Nanobody variants against a cystatin domain-containing protein

The target is a cystatin domain-containing protein: MSLPTIFSPFFLQVKPQLESRENETYNIFTAIIYRTQVVAGINYFIKVQSSDNEYIHLRIFQALPQENQDPSLTDYQTGKTRDDPLVYF

The starting nanobody, numbered sequentially along its chain: QVQLVESGGGLVQPGGSLRLSCAASGFAFRLYPMNWVRQPPGKGLEWVSGIFPLVPMSTYADSVEGRFTIIRDNDKKMVYLQMTSLKTEDTAVYYCAKDDGGEFDLEKGKPSIDSEGQGTQVTVSS

This is the structural model for those sequences.
């Protein structure tokens, strides 16, 4: 899997969730930067480019394998810039 | 204490294959992303490949995609790098690295690295 599309499997689940919550359709949805955080599973914090000058920070939770759960969008922050640091939230 | 021990390097002809191994200890291995990085002669570190915990997702630098395969064995706390179709440009010291939870810039292919082992030399020469 090439680097620019690494989170495509997550985005199959997460993009519709975000679009529903924001009542939006995102024609651009490109992962730019990510971080991981170990919890009772893993949080993925991903900076996504959603338009030419618009960025969104996502928090996506992936449960441990034995729980057989799809990744879920647990929080997000809109109105970000390319240079806003990706901090835990 | 985190320890990472690389092995499996050697001298090989162009077009050849090698499998590198990395033995990990001192941390909850199965919960951390792991990476291979390399240092070509006279150059800085460059990222080669990464593997995620808990999901079947692996990443590769453009220069190695289709030729290298990263493999994780959580039971043995091992990471492997299966290298095929080796080129002289692949000559480097290869390091296994634990991700530190810092930023991985997907546009630049630059991971954040917490620790790395002593490395294993791969030499590709005719």
């Amino acid at each position: 899997m090439s680097l620019p599309t690494i989170f495509s499997p997550f985005f199959l689940q997460v993009k519709p969730q975000l679009e529903s919550r924001e009542n939006e359709t995102y024609n651009i949805f490109t992962a730019i930067i990510y971080r991981t955080q170990v919890v009772a599973g893993i949080n993925y914090f991903i900076k996504v480019q959603s338009s030419d000058n618009e960025y969104i920070h996502l928090r996506i939770f992936q449960a441990l394998p034995q729980e057989n759960q799809d990744p879920s969008l647990t929080d997000y922050q809109t109105g970000k810039t390319r240079d806003d640091p990706l901090v835990y939230f | 204490q985190v320890q990472l021990v690389e092995s499996g390097g050697g001298l090989v002809q162009p077009g050849g294959s090698l499998r590198l191994s990395c033995a990990a200890s001192g941390f909850a291995f199965r919960l951390y992303p792991m990476n291979w990085v390399r240092q070509p002669p006279g150059k800085g570190l460059e990222w080669v490949s990464g593997i995620f915990p808990l999901v079947p997702m692996s990443t590769y630098a453009d220069s190695v995609e289709g030729r290298f395969t990263i493999i994780r064995d959580n039971d043995k706390k091992m990471v492997y790098l299966q290298m095929t179709s080796l080129k002289t440009e692949d000559t480097a010291v290869y390091y296994c690295a634990k991700d530190d939870g810092g930023e991985f810039d997907l546009e630049k292919g630059k991971p954040s690295i917490d620790s790395e082992g002593q490395g294993t030399q791969v030499t590709v020469s005719s």

All structures and binding effects here are computed, not measured, and may be mistaken.

Nanobody E107 rests against target I32 and forms a salt bridge with R82. What happens when E107Y trades its charge for an aromatic ring?

Result: The mutation is predicted to be helpful and is kept. Y107 only grazes target I32 and loses the salt bridge, so the contacts do not explain the gain.

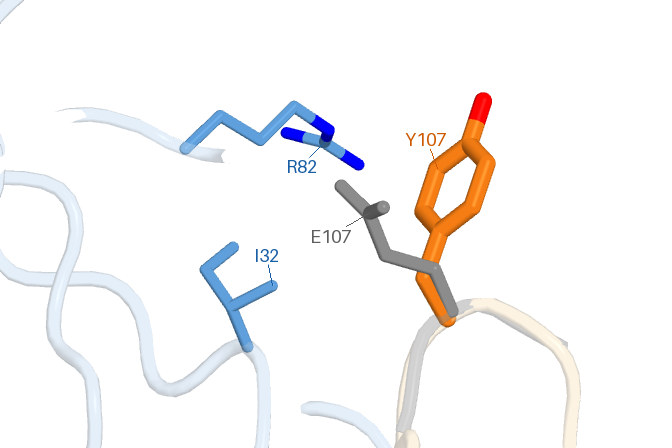
E107Y, with the old side chain gray, the new one orange, and target I32 and R82 blue. Dashes in these pictures mark polar contacts in a single prediction; the text counts only contacts that most of the models share.

Nanobody L54 touches target I42, L64 and P65, while nanobody F104 touches target L3 and Y34, pairing backbones with the latter. How do L54V and F104I fare together?

Result: The modelled interface deteriorates sharply, and the variant cannot be placed reliably. Smaller, beta-branched side chains may fill these sites poorly, though either mutation could be responsible.

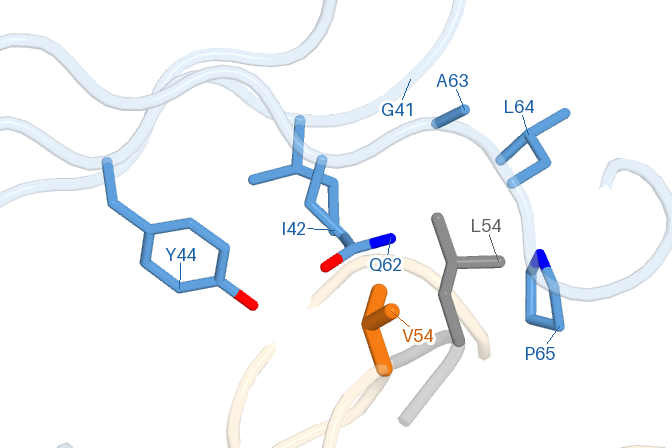
L54V among target residues including I42, L64 and P65.

What if F104Y adds a hydroxyl to that ring beside target Y34, while G109L enlarges a nanobody glycine that just brushes target L3?

Result: The pair is predicted to weaken binding. No dependable pose emerges; crowding near target L3 is one possible cause.

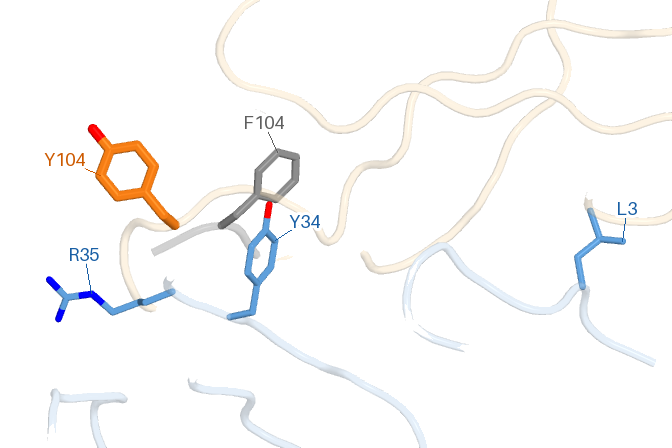
F104Y beside target L3, Y34 and R35.

Nanobody Y32 leans on target V38, and nanobody G102 skims target Y34 and R35. Do two small changes, Y32F and G102A, matter?

Result: Together they are predicted to be harmful, leaving the pose uncertain. The cost could lie in the lost hydroxyl or in reduced backbone freedom at 102.

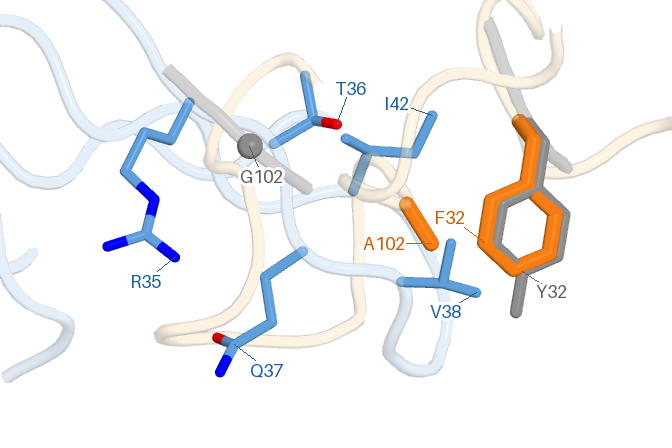
Y32F and G102A overlaid on the earlier pose, near target R35, T36 and V38.

Suppose Y32F, beside target V38, comes with M57S instead. What follows from shortening a methionine that reaches target I6, F7 and F10?

Result: This variant is predicted to weaken binding greatly and has no reliable placement. Small, polar serine probably cannot cover that hydrophobic patch, but Y32F may share the blame.

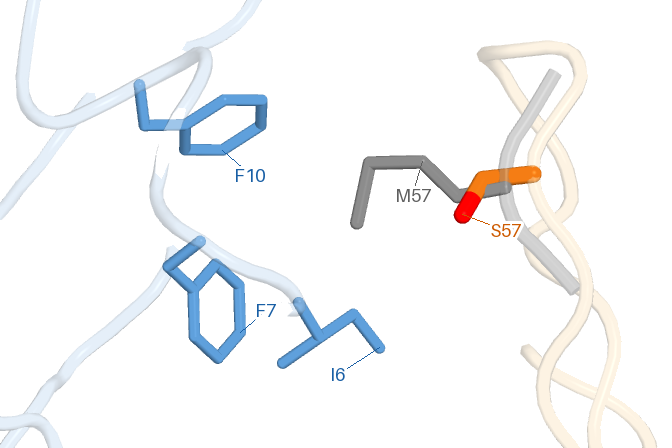
M57S overlaid on the earlier pose, with target I6, F7 and F10.

Nanobody G109 hardly meets target L3. What does the largest side chain do there, in G109W alone?

Result: It is predicted to be very harmful, with no trustworthy pose. The loop may lack room for tryptophan or need glycine's flexibility.

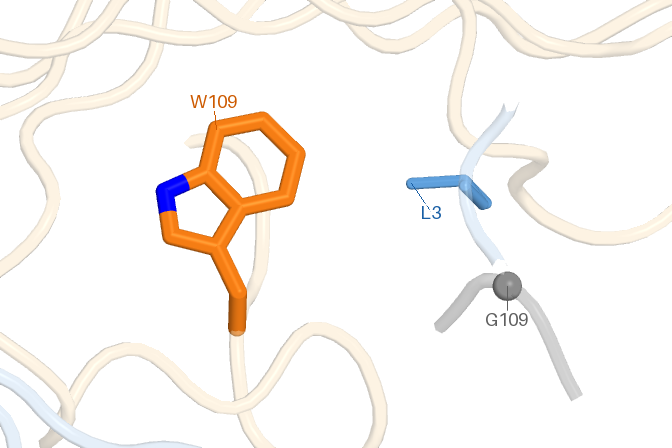
G109W overlaid on the earlier pose, beside target L3.

Nanobody R30 only grazes target L64. How does R30Y fare with F104M, which swaps the ring against target L3 and Y34 for a flexible chain?

Result: The modelled interface deteriorates. Without a clear pose, the contacts offer no explanation, and the two effects cannot be separated.

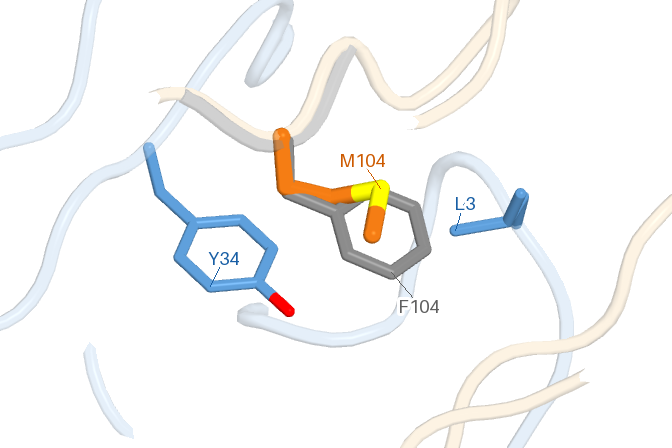
F104M with target L3 and Y34.

The backbone of nanobody G101 hydrogen-bonds to target R35 and Y88. Nanobody E103 lies against target I33 and R35 and bonds to the backbone of L86. What do G101Q and E103W do?

Result: They are predicted to weaken binding severely, and the placement becomes doubtful. Tryptophan plausibly disrupts the polar contact made by glutamate, although it is not tested alone.

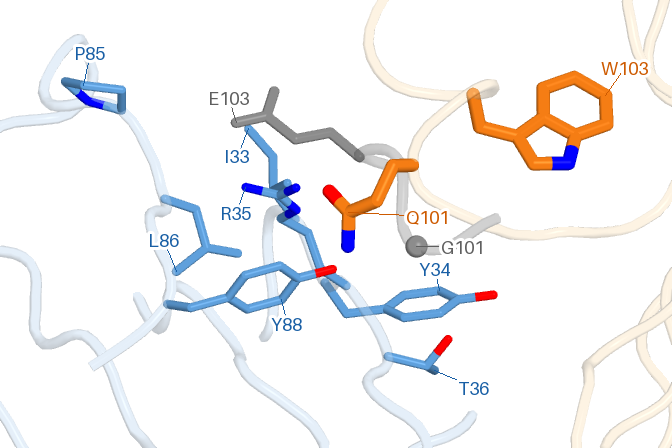
G101Q and E103W overlaid on the earlier pose, near target I33, R35, L86 and Y88.

Nanobody G102 lightly touches target Y34 and R35, and nanobody F104 pairs backbones with that tyrosine. What about G102R with F104P?

Result: The modelled interface deteriorates badly, with no convincing pose. Proline lacks an amide hydrogen and could break the backbone pairing, while arginine might be repelled by target R35.

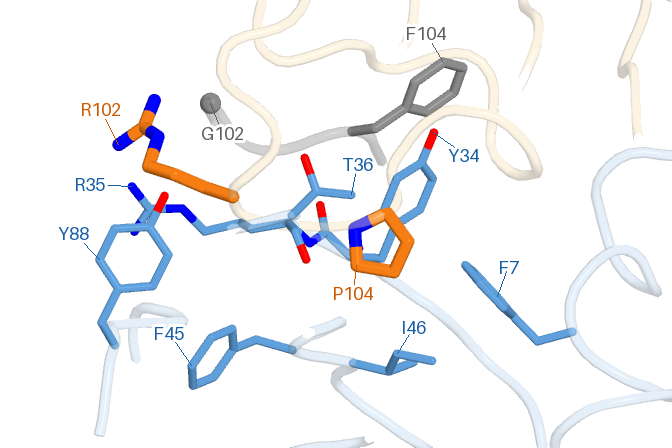
G102R and F104P overlaid on the earlier pose, near target Y34, R35 and T36.

The best design so far still carries only E107Y. What if F104H puts a polar ring beside target L3 and Y34, while Y107E returns glutamate to the position grazing target I32?

Result: The pair is predicted to strengthen binding, and both are kept. Nanobody H104 retains the packing and backbone pairing with target Y34 and adds another hydrogen bond to it. Nanobody E107 touches target L3 and I32 and regains the R82 salt bridge. This variant differs from the start only by F104H, so histidine accounts for the gain over the start, perhaps through its extra bond.

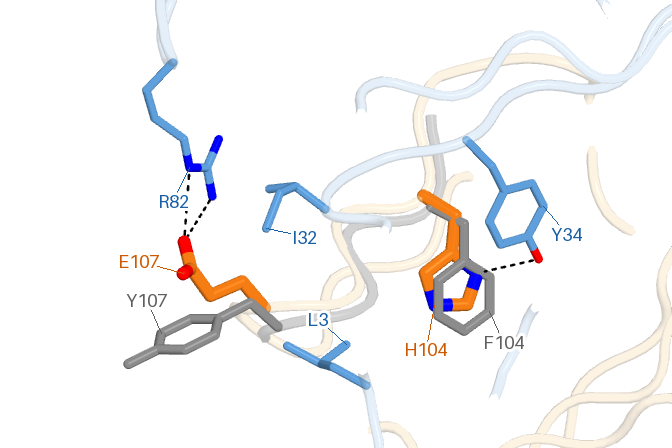
F104H and Y107E with target L3, I32, Y34 and R82.

How do two beta-branched residues fare, with Y32T replacing the ring on target V38 and G102V the glycine near target Y34 and R35?

Result: They are predicted to be highly harmful, and no pose is dependable. Every variant replacing nanobody G102 does worse, suggesting a need for glycine, though each carries a second mutation.

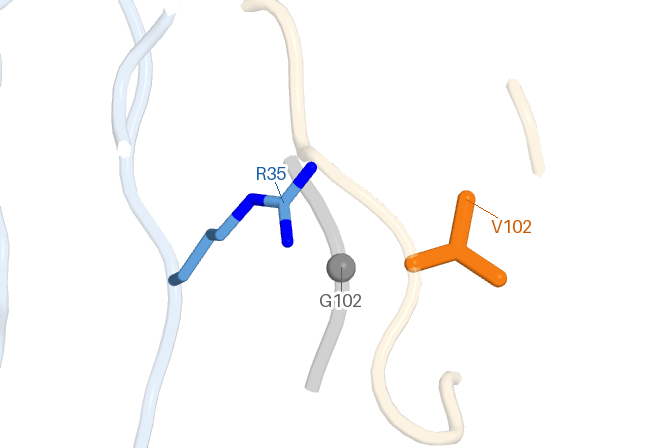
G102V next to target R35.

Nanobody F52 sits among target F7, Y34 and Y44, whereas nanobody P56 has no lasting contact. What comes of F52L with P56D?

Result: The modelled interface improves, and both mutations carry forward. L52 gives up target F7 but keeps both tyrosines, and D56 reaches target P9. Nanobody P33, P53 and L54 gain contacts with target Y34, Y44 and G41, respectively, so the pair may let this region settle closer.

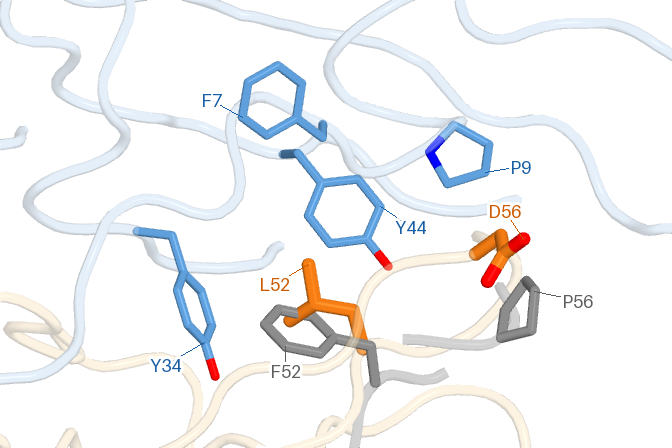
F52L and P56D with target F7, P9, Y34 and Y44.

Nanobody L31 now touches target V38 and I42. Does moving its branch point, through L31I, make a difference?

Result: The mutation is predicted to weaken binding greatly. I31 keeps target V38 but loses I42, and farther away nanobody E107 loses its backbone pairing with target I32. Shape seems to matter here even when size and hydrophobicity are alike.

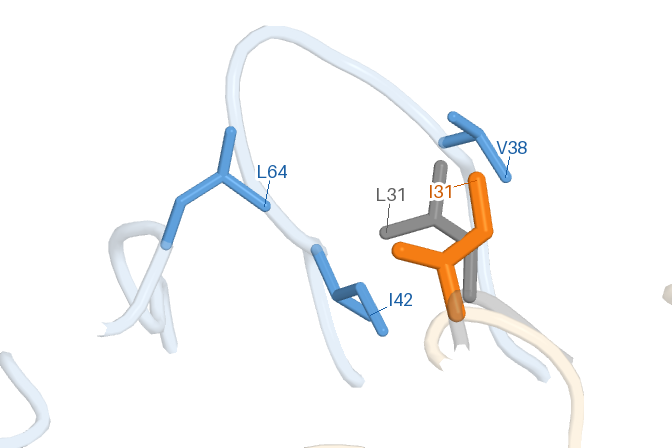
L31I with target V38, I42 and L64.

Nanobody P53 rests on target I42 and Y44, its backbone bonding to Y44, while nanobody D56 touches target P9. What happens with P53L and D56L?

Result: The two leucines are predicted to be harmful. The pose shifts, L53 keeps only target I42, and L56 finds no steady partner. Losing the bond to target Y44 may be part of the cost.

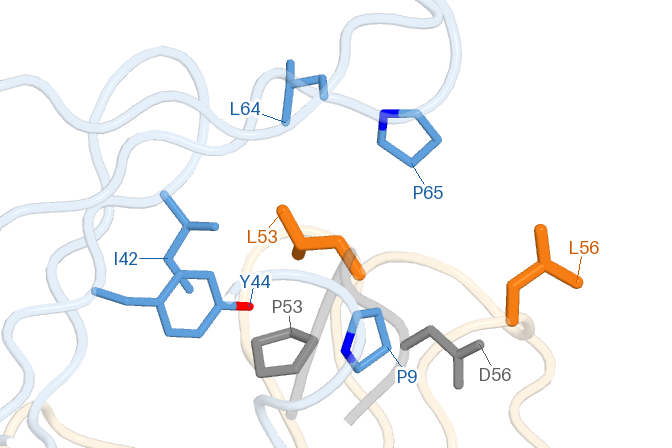
P53L and D56L near target P9, I42 and Y44.

What if P53A shrinks that proline beside target I42 and Y44, while G101E adds an acid where the nanobody backbone bonds to target R35 and Y88?

Result: This pair is predicted to be helpful and joins the best design so far. Both positions keep their backbone bonds, although A53 loses the proline's packing. Nanobody L52 now touches target F10, nanobody D56 pairs backbones with it, and nanobody D99 bonds to target Y34. E101 shows no salt bridge, so the gain may come from these surrounding adjustments.

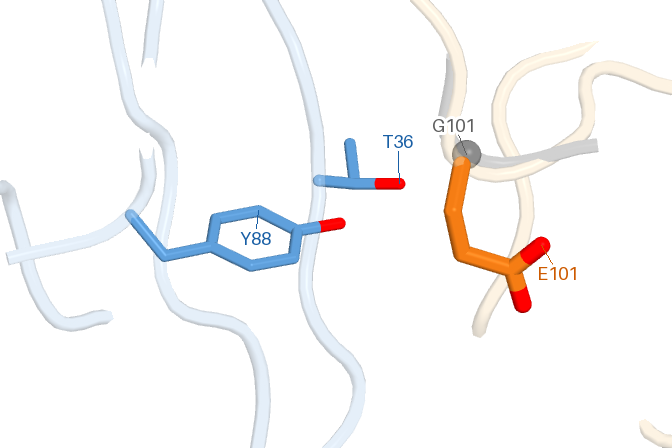
G101E with target T36 and Y88.

Nanobody L52 contacts target F10, Y34 and Y44, and nanobody V55 contacts target F10, Y44 and Q62. How do L52F and V55Q fare?

Result: The modelled interface deteriorates steeply, leaving no reliable pose. Two larger side chains may overfill this aromatic patch, or polar glutamine may suit it poorly.

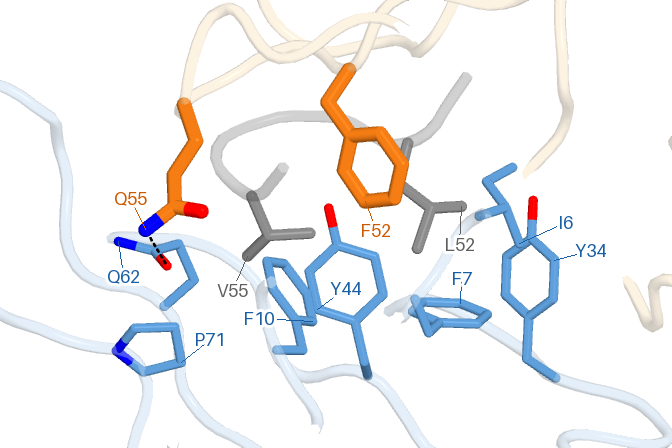
L52F and V55Q near target F10, Y34, Y44 and Q62.

Nanobody L54 nestles among target G41, I42, Q62, L64 and P65. What does a ring do there, in L54F?

Result: It is predicted to be very harmful. F54 keeps target I42, L64 and P65 but loses G41 and Q62, while nanobody L52 and D56 lose their hold on target F10. The bulkier ring probably nudges the loop out of place.

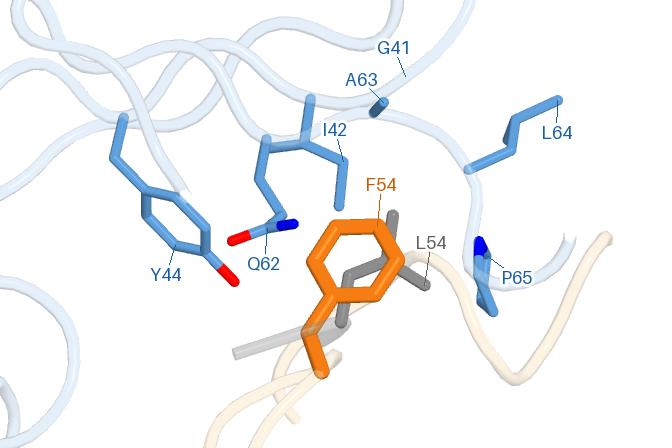
L54F among target residues including G41, I42, Q62, L64 and P65.

Nanobody T59 touches target M1. What is the effect of the longer side chain in T59Q?

Result: The mutation is predicted to weaken binding. Q59 makes no lasting contact, and nanobody D56 again loses its backbone bond with target F10. Compact threonine may support this stretch better.

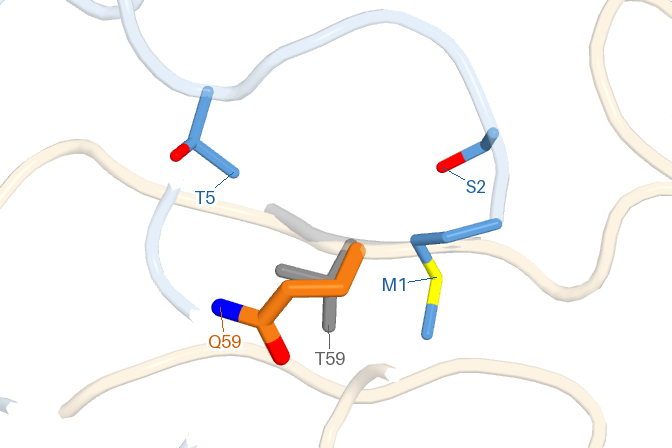
T59Q with target M1, S2 and T5.

The best design overall carries F52L, P53A, P56D, G101E and F104H, and is predicted to bind far better than the start, with a confidently modelled interface: QVQLVESGGGLVQPGGSLRLSCAASGFAFRLYPMNWVRQPPGKGLEWVSGILALVDMSTYADSVEGRFTIIRDNDKKMVYLQMTSLKTEDTAVYYCAKDDEGEHDLEKGKPSIDSEGQGTQVTVSS

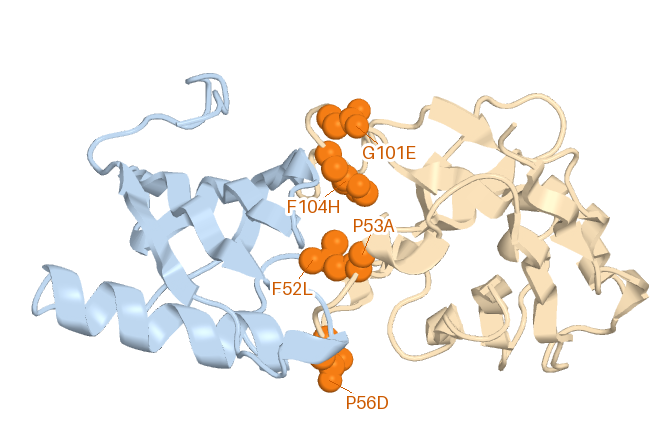
The final complex, with the target pale blue, the nanobody pale orange, and side chains that differ from the start as orange spheres.

What, then, does this target want? The predictions favor compact hydrophobic side chains at nanobody positions 52 to 55, with leucine at 54, against target F10, Y34, I42, Y44 and L64. Backbone bonds from nanobody A53 to target Y44 and from nanobody D56 to target F10 accompany this packing. Alongside, nanobody M57 covers target F10 and F11, nanobody L31 and Y32 cover target V38, and nanobody T59 meets target M1.

They also favor a largely polar nanobody loop running along target I32 to R35. Nanobody H104 bonds to target Y34 through both backbone and ring, while nanobody L106 and E107 pair backbones with target I32. Nanobody E101 and E103 engage target R35, L86 and Y88, and the acids at nanobody 105 and 107 form salt bridges with target R82.

The predictions disfavor isoleucine at nanobody 31, phenylalanine at 54, glutamine at 59 and tryptophan at 109. Less certainly, because the evidence comes from paired mutations, they also argue against replacing nanobody Y32, V55, M57, G102 or E103, or putting proline into the backbone pairing at 104.